# Fitting an antibody to a DUF3168 domain

How can one antibody complement both a patch of greasy and polar side chains on β-strands and a neighbouring loop crowded with charges? Burying nonpolar surface is generally favourable, but burying a charge is costly unless new partners replace its water. This is the problem posed by a site on a DUF3168 domain-containing protein from Streptosporangiaceae.

Target sequence: MTPLPSRPLVDALLASWRAAVPDTLKIHDAQASPDAEPPYAVAYFDTGMKSGFHRDLTNDGPNELRYQITSVGATRDQAAWVADKMAAAVLGTVATVSGRRVWPAIEEGSQPVRREDDGTALFFATAQYLTRSDPT

Starting antibody Fv: VH: EVQLVESGGGLVQPGGSLRLSCATSGYTFGFTSLHWMRQAPGKGLEWVAGIRVDRDKTSYADSVKGRFTISVDKSKNTLYLQMNSLRAEDTAVYYCARHILFPIIFGDGDYGVWGQGTLVTVSS VL: DIQMTQSPSSLSASVGDRVTITCRASQDIEDSLNWYQQKPGKAPKLLIYYADTLQSGVPSRFSGSGSGTDYTLTISSLQPEDFATYYCQQSGSLPLTFGAGTKVEIK

This is the structural model for those sequences.
Amino acid sequence: MTPLPSRPLVDALLASWRAAVPDTLKIHDAQASPDAEPPYAVAYFDTGMKSGFHRDLTNDGPNELRYQITSVGATRDQAAWVADKMAAAVLGTVATVSGRRVWPAIEEGSQPVRREDDGTALFFATAQYLTRSDPT
Amino acid sequence: EVQLVESGGGLVQPGGSLRLSCATSGYTFGFTSLHWMRQAPGKGLEWVAGIRVDRDKTSYADSVKGRFTISVDKSKNTLYLQMNSLRAEDTAVYYCARHILFPIIFGDGDYGVWGQGTLVTVSS
Amino acid sequence: DIQMTQSPSSLSASVGDRVTITCRASQDIEDSLNWYQQKPGKAPKLLIYYADTLQSGVPSRFSGSGSGTDYTLTISSLQPEDFATYYCQQSGSLPLTFGAGTKVEIK
């Protein structure tokens, strides 16, 4: 079984999620430098295997993509709202990638809303997901 | 791989000025902040200044506010610390460090990357 | 400002000992706590972030725990290379603040 390139799946996931959330909720790839005002979400994709200290979170076979969604708000309630919308989008949609079967996402963990003060007093929640895919 | 390399330290008289540089490589500016930390000889660590690059938001320790200016030149991938009105208590090794905003629980995107440090000595 | 009270300020231990260092924040920092190791003449090295998450390449004998205001770094079996100064640091609120450090010395 040939491994699926990560980029087409990442792009398809982002498109699927953006279609499933309100237009006012922007979803950013962490590698971009966006103009970001809350509410928003940030996606952190792990596109490769890591050292063994992450074995429980990185038990990757071929064609497994792990990622974190960080949901950001100006208040605790807004961050929670973003987290609810993102969980519904990630778990409730299945991306389409040409030549591949993509399985529904699995939540591997989540953390409650916490504060990060970078001078603007932001709140955030984090959740970790796994999306599997196979060649067709 | 992200690397941070400080330069520009040296000996300066009280009241003088100095500009520190931190060259970054392998770095993207999305959802990160860059910081200057310092350590006086034989003492602990102290935060000096930080910049959230995506929001152009700067912050300073009270001890340096009004005297120091943090900035980034994105075209050169370089963090700066302009230090004016230097005092003897500013004598320290200065480190630059990268903080990834919001904790990342897995992957290789969250690591505390520090430079090797550059020594600033403020003495008559 | 959030004050970080680290204890002990120093300790003496033998290779193989279990070592525990504590850090207390003056207010709830919601797990936004880092642990660093520093050897003389070197930059601090991140060991643990977000209270309990091990940085890549750090040996599994290091672990972090705690919540709220009380946090702990544990070295389960001290090795010769672990004799160093350790710092906690909160990263949840500006100004970022450090504990005063714990020097771990050979007994």

All structures here are predictions, and every binding outcome is inferred from them rather than measured.

Numbering is sequential along each chain. Antibody residues are marked heavy or light, and all others belong to the target. Each mutant is built on, and compared with, the best design so far, called the template.

## Heavy Ile105Arg + light Ser93Asn

Heavy Ile105, in CDR-H3, rests against target Gln128 and hydrogen-bonds through its backbone to Gln68, while light Ser93 grazes Asp117. What happens when they become arginine and asparagine?

Result: The pair is expected to reduce affinity sharply. No reliable pose emerges, so there are no new contacts to inspect. A long, charged side chain may disturb the fit of CDR-H3 against the strands.

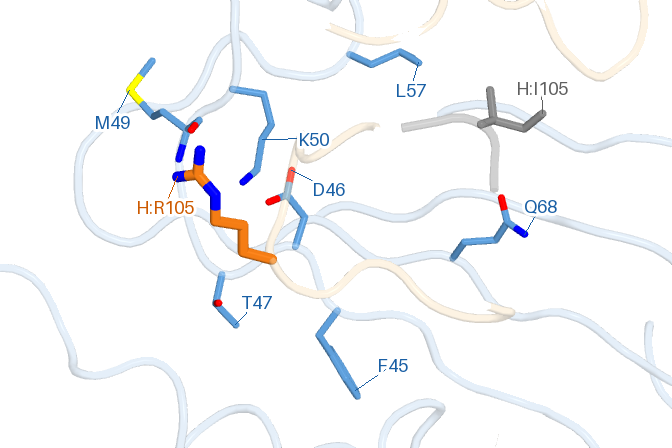
Heavy Ile105Arg is overlaid on the template's pose, with the old side chain gray, the new one orange and target residues, including Asp46 and Gln68, blue. In every panel, a dashed line is a polar contact in that particular model; the text goes by what most predictions agree on, which may be fewer bonds.

## Light Gly92Tyr + light Ser93Asp

In CDR-L3, light Gly92 only brushes target Arg115 and Asp117, and light Ser93 brushes Asp117. Do a ring and an acid suit this charged loop?

Result: Together they are expected to enhance affinity, and the mutant becomes the template. Light Tyr92 lies against Arg115 and forms a backbone hydrogen bond to it, while light Asp93 skims Gly119. Elsewhere some packing is lost, but hydrogen bonds to Asp117 and Asp118 appear, suggesting a better grip on the whole loop.

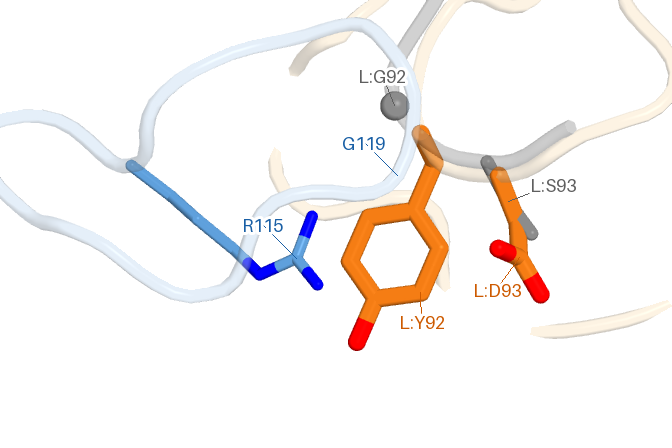
Light Gly92Tyr + light Ser93Asp appear near target Arg115 and Gly119, with the old binder overlaid on the new pose.

## Heavy Phe102Trp + light Tyr50His

Heavy Phe102 nestles among target Thr70, Val72, Glu116 and Phe124, and light Tyr50 meets Arg114, Asp117 and Phe124. What follows from enlarging the first ring and shrinking the second?

Result: Predicted affinity is about the same, so the template stays. Heavy Trp102 additionally reaches Val42 and Tyr44 and hydrogen-bonds to Glu116. Light His50 hydrogen-bonds to Asp117 but gives up packing there and on Phe124. Gains and losses may cancel.

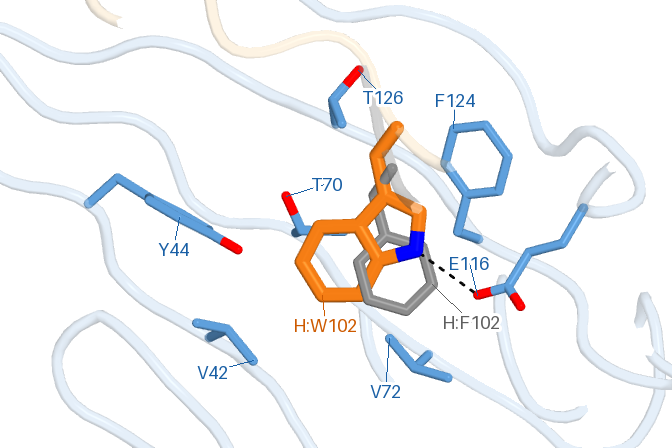
Heavy Phe102Trp is shown among target Val42, Tyr44, Glu116 and Phe124.

## Light Ser32Ala + light Leu96Val

Light Ser32 hydrogen-bonds to target Asp117, and light Leu96 just reaches Asp118. How does trimming both side chains affect the design?

Result: Trimming is expected to reduce affinity greatly, and the antibody cannot be placed with confidence. Removing a hydroxyl partner of Asp117 is a plausible cause, though the two changes cannot be separated.

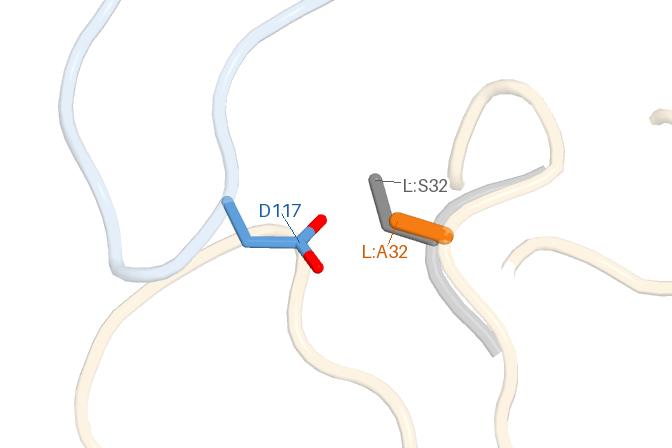
Light Ser32Ala is overlaid on the template's pose beside target Asp117.

## Heavy Arg55Trp + heavy Phe106Glu

Heavy Arg55 lightly touches target Ala36 and Leu122, whereas heavy Phe106 spreads across Asp46, Arg66, Tyr67 and Gln68. What if the first becomes aromatic and the second acidic?

Result: Expected affinity falls steeply, with no dependable pose. Glutamate probably sacrifices the ring's broad packing while bringing negative charge near Asp46, and the tryptophan may also contribute.

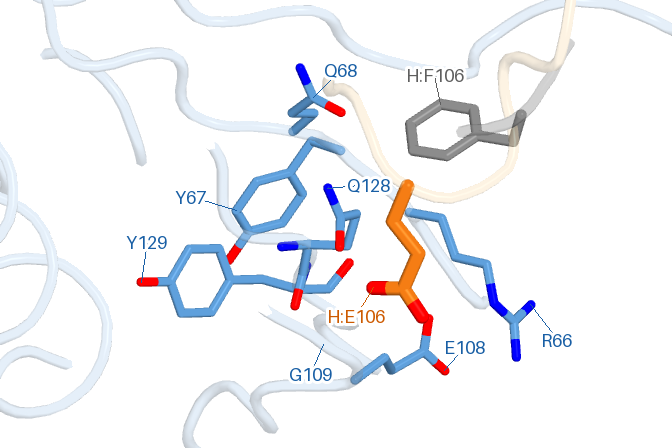
Heavy Phe106Glu is superimposed on the template's pose near target Arg66, Tyr67 and Gln68.

## Heavy Phe102Arg + light Tyr92Leu

Heavy Phe102 contacts target Glu116 as well as Thr70, Val72 and Phe124, and light Tyr92 leans on Arg115. How do a cation and an aliphatic side chain compare with these rings?

Result: They are expected to reduce affinity severely, and the pose is left uncertain. Any attraction to Glu116 perhaps fails to repay burying a charge beside Val72 and Phe124. Leucine may also cover Arg115 less well.

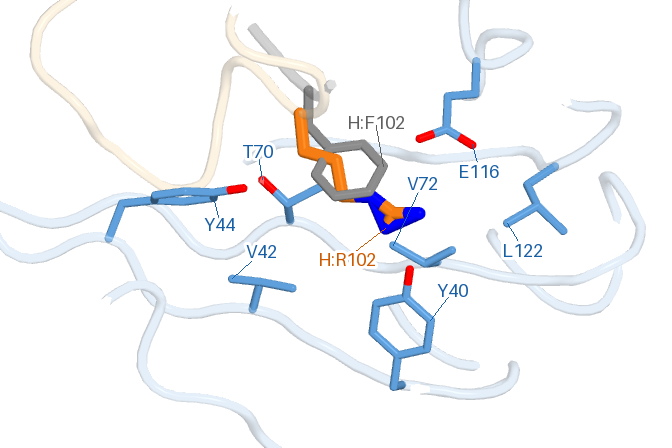
Heavy Phe102Arg is laid onto the template's pose among target Tyr40, Val72 and Glu116.

## Heavy Phe102Tyr + light Ser91Gln

Heavy Phe102 still sits between the target's strands and Glu116. Light Ser91 contacts Asp117 and pairs backbone to backbone with Asp118. What do an added hydroxyl and a longer polar side chain do?

Result: This mutant is expected to enhance affinity and takes over as the template. Heavy Tyr102 keeps the ring's packing and hydrogen-bonds to Tyr40 and Glu116. Light Gln91 adds a hydrogen bond to Asp118 as heavy His99 loses its own. Either change could help by adding polar partners while preserving fit.

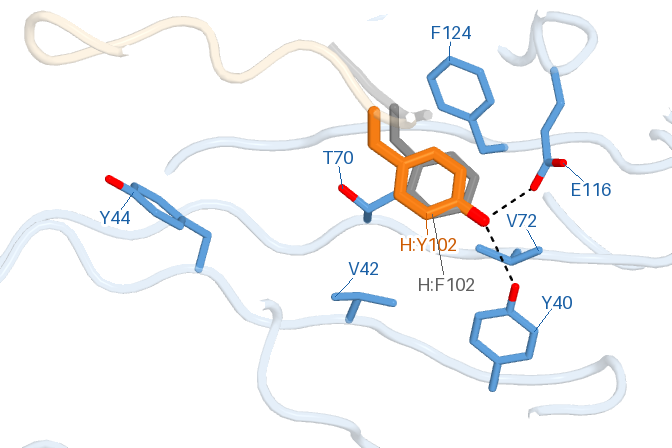
Heavy Phe102Tyr is drawn with target Tyr40, Val72, Glu116 and Phe124.

## Heavy Phe31Leu + light Leu94Asn

Heavy Phe31, in CDR-H1, is surrounded by target His28, Ala30, Pro34, Ala36, Tyr40 and Val42. Light Leu94 rests on Asp118. How do leucine and asparagine fare in their places?

Result: The changes are expected to reduce affinity. Heavy Leu31 retains only Val42, and light Asn94 scarcely meets Asp118. A salt bridge that the template makes from light Asp93 to Arg115 also disappears. Leucine likely underfills the space occupied by the ring.

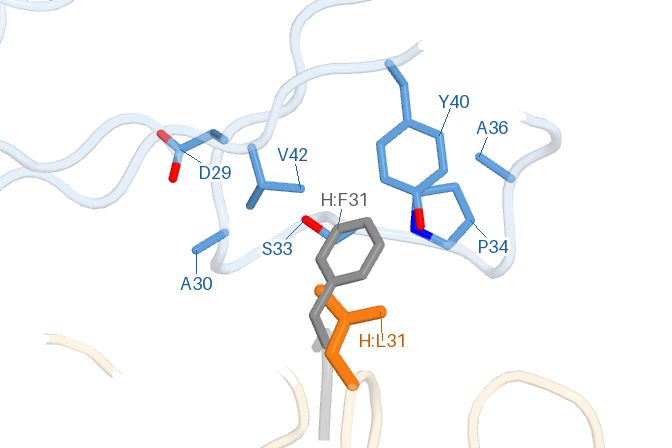
Heavy Phe31Leu is shown with target Ala30, Pro34, Tyr40 and Val42.

## Heavy Tyr27Trp + heavy His99Arg + heavy Gly109Arg

Heavy Tyr27 touches target Ala30 and Gln31, hydrogen-bonding to the Ala30 backbone. Heavy His99 and heavy Gly109 have no lasting target contacts. What comes of a larger ring and two arginines?

Result: The trio is expected to enhance affinity, and all three changes enter the template. Heavy Arg99 forms a salt bridge with Asp118, while neither of the other new residues touches the target steadily. That charge pair is the likeliest explanation, apparently outweighing several lost hydrogen bonds, but this mutant does not isolate it.

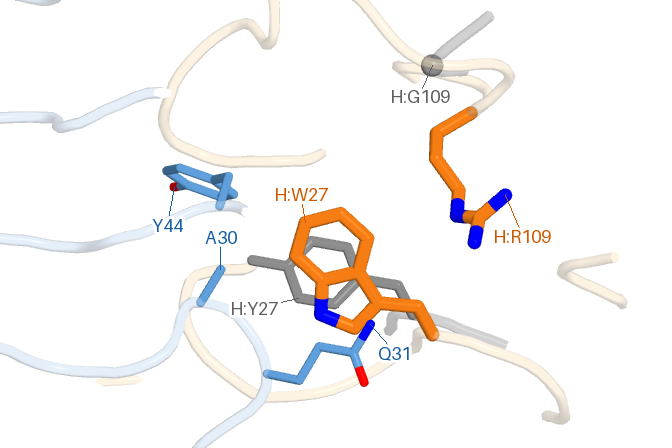
Heavy Tyr27Trp + heavy Gly109Arg appear with target Ala30, Gln31 and Tyr44.

## Heavy Tyr102Gly + light Gln91Lys + light Leu96Asn

Heavy Tyr102 packs against the strands and hydrogen-bonds to target Tyr40 and Glu116. Light Gln91 holds Asp117 and Asp118, and light Leu96 grazes the latter. What is the net effect of removing the ring while adding a cation and an amide?

Result: A large reduction in affinity is expected. The pose shifts, the new residues make marginal contact at most, and the salt bridges to Glu116 and Asp118 break. The missing ring probably helps seat the antibody, although the light changes may share responsibility.

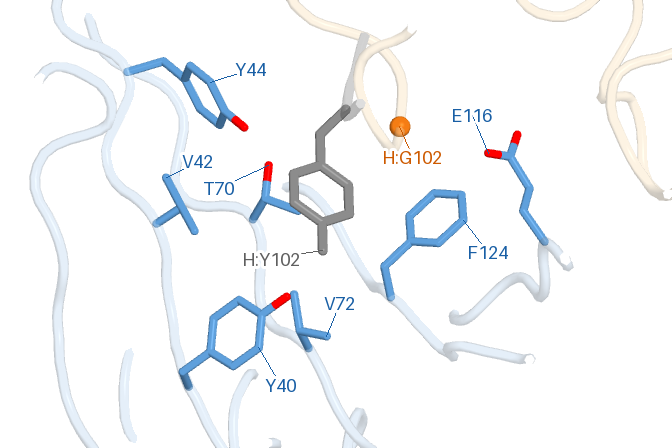
Heavy Tyr102Gly is seen amid target Tyr40, Val72, Glu116 and Phe124.

## Heavy Ile105Leu + light Tyr92Phe

Heavy Ile105 touches target Gln128 and bonds through its backbone to Gln68. Light Tyr92 covers Arg115 and makes backbone hydrogen bonds with Arg115, Asp118 and Gly119. Do the branching of one and the hydroxyl of the other matter?

Result: Affinity is expected to remain essentially unchanged, and the template is kept. Heavy Leu105 now packs against Gln111 but preserves the Gln68 bond. Light Phe92 reproduces the tyrosine's contacts, suggesting that this hydroxyl is dispensable.

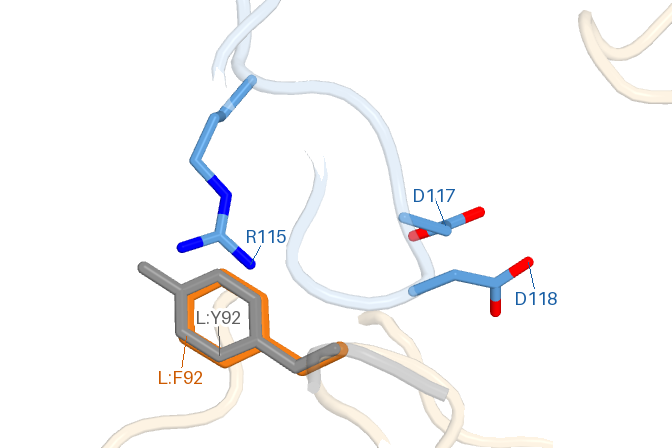
Light Tyr92Phe is shown beside target Arg115, Asp117 and Asp118.

## Heavy Tyr102Trp + light Tyr92Glu

Heavy Tyr102 links target Tyr40 and Glu116, while light Tyr92 lies along Arg115. How do an indole and a carboxylate serve instead?

Result: This combination is expected to reduce affinity. Heavy Trp102 bonds to Glu116 but not Tyr40. Light Glu92 loses Arg115 and sits near the like-charged Asp117, and the light Asp93 salt bridge goes too. Repulsion and lost bonds may both contribute.

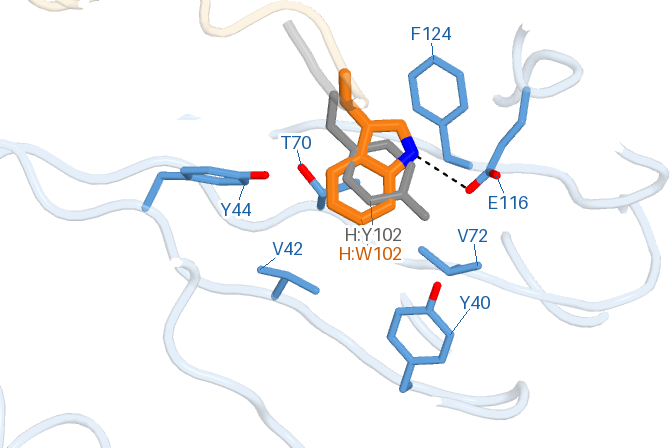
Heavy Tyr102Trp is pictured with target Tyr40, Val42, Glu116 and Phe124.

## Heavy His35Gln + heavy Arg55Phe + heavy Arg99Lys

Heavy His35 brushes target Asp118, with which heavy Arg99 forms a salt bridge. Heavy Arg55 skirts Ala36, Glu37, Pro38 and Leu122. What happens when two marginal contacts change and lysine supplies the charge?

Result: The mutant is expected to reduce affinity substantially. Heavy Gln35 and heavy Phe55 remain marginal, and heavy Lys99 pairs with both Glu116 and Asp118. Light Ser32 loses its bond to Asp117, but the contacts do not readily explain so large a drop.

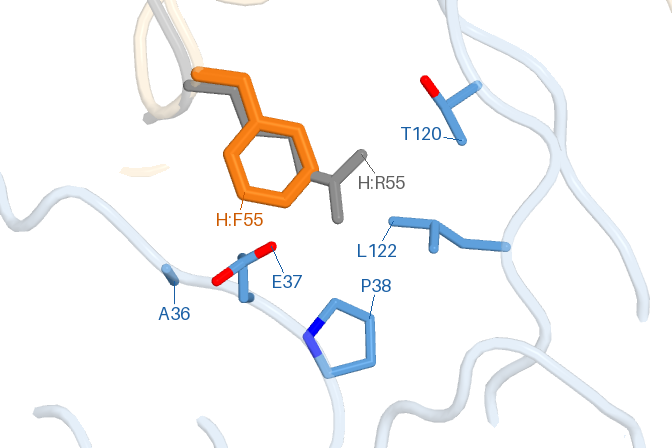
Heavy Arg55Phe appears near target Ala36, Glu37, Pro38 and Leu122.

## Heavy Trp27Tyr + heavy Val53Leu + heavy Tyr102Phe

Heavy Trp27 has no steady target partner, heavy Val53 grazes Ser33, and heavy Tyr102 bonds to Tyr40 and Glu116. What follows from restoring two starting residues and lengthening the valine?

Result: Predicted affinity drops markedly. Heavy Tyr27 touches Gln31, and heavy Leu53 makes no lasting contact. Heavy Phe102 keeps its packing and bonds to Glu116 through its backbone, but loses Tyr40. The missing hydroxyl may matter, as may the loss of hydrogen bonds to Asp117 and of the salt bridge from heavy Arg52 to Glu116.

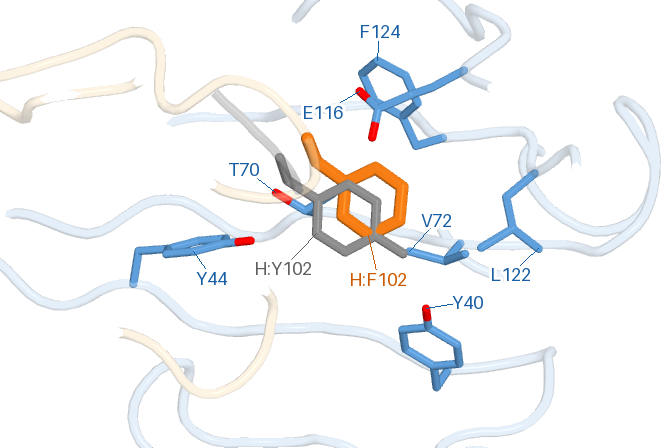
Heavy Tyr102Phe is drawn among target Tyr40, Glu116, Leu122 and Phe124.

## Heavy Gly107Tyr + light Tyr92Asp

Heavy Gly107 just touches target Asp46, and light Tyr92 rests against Arg115. What if the first gains a ring and the second trades its ring for an acid?

Result: These changes are expected to reduce affinity strongly. Heavy Tyr107 merely skims His54. Light Asp92 and light Glu30 form salt bridges with Arg115, while light Asp93 loses its own. Charge pairing seems a poor substitute for the ring, though replacing glycine could also strain CDR-H3.

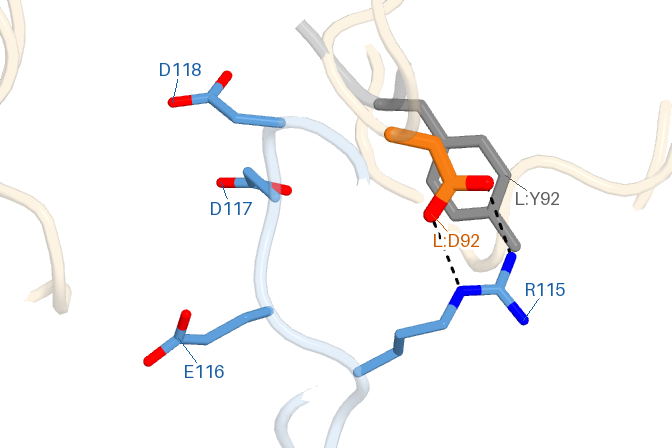
Light Tyr92Asp is shown with target Arg115, Glu116, Asp117 and Asp118.

## The changes carried forward

The best design combines heavy Tyr27Trp + His99Arg + Phe102Tyr + Gly109Arg with light Ser91Gln + Gly92Tyr + Ser93Asp. Together these are expected to enhance affinity greatly over the start.

Final sequence: VH: EVQLVESGGGLVQPGGSLRLSCATSGWTFGFTSLHWMRQAPGKGLEWVAGIRVDRDKTSYADSVKGRFTISVDKSKNTLYLQMNSLRAEDTAVYYCARRILYPIIFGDRDYGVWGQGTLVTVSS VL: DIQMTQSPSSLSASVGDRVTITCRASQDIEDSLNWYQQKPGKAPKLLIYYADTLQSGVPSRFSGSGSGTDYTLTISSLQPEDFATYYCQQQYDLPLTFGAGTKVEIK

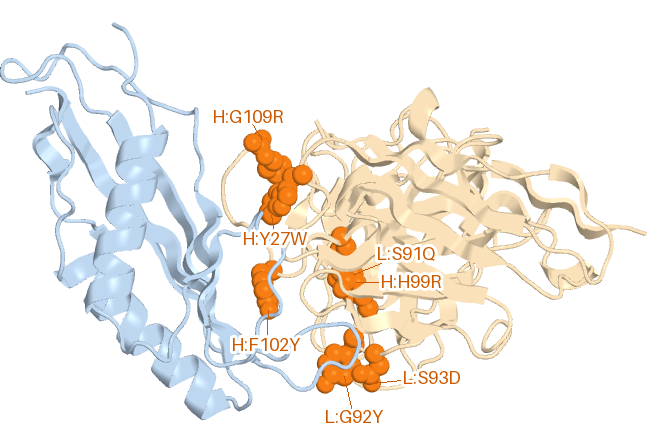
The final complex shows the target in pale blue and the antibody in pale orange, with side chains that differ from the start as orange spheres.

## What this target wants

Because changes always come in groups, preferences at single positions are inferences. Over the strands, the predictions favor rings at heavy 31, heavy 102 and heavy 106, with an aliphatic residue at heavy 105, whose backbone meets target Gln68. Tyrosine seems best at heavy 102, where it combines packing with hydrogen bonds to both Tyr40 and Glu116.

Along the charged loop, they favor heavy Arg52 opposite Glu116, heavy Arg99 opposite Asp118, and hydrogen-bond donors at light 32, light 50 and light 91 around Asp117. Target Arg115 appears best served by tyrosine or phenylalanine at light 92, with aspartate at light 93.

The predictions argue against shrinking the interface rings, removing partners of Asp117, putting an acid at light 92 or heavy 106, and putting arginine at heavy 102 or heavy 105. They favor charge where it finds a partner without displacing a well-packed side chain.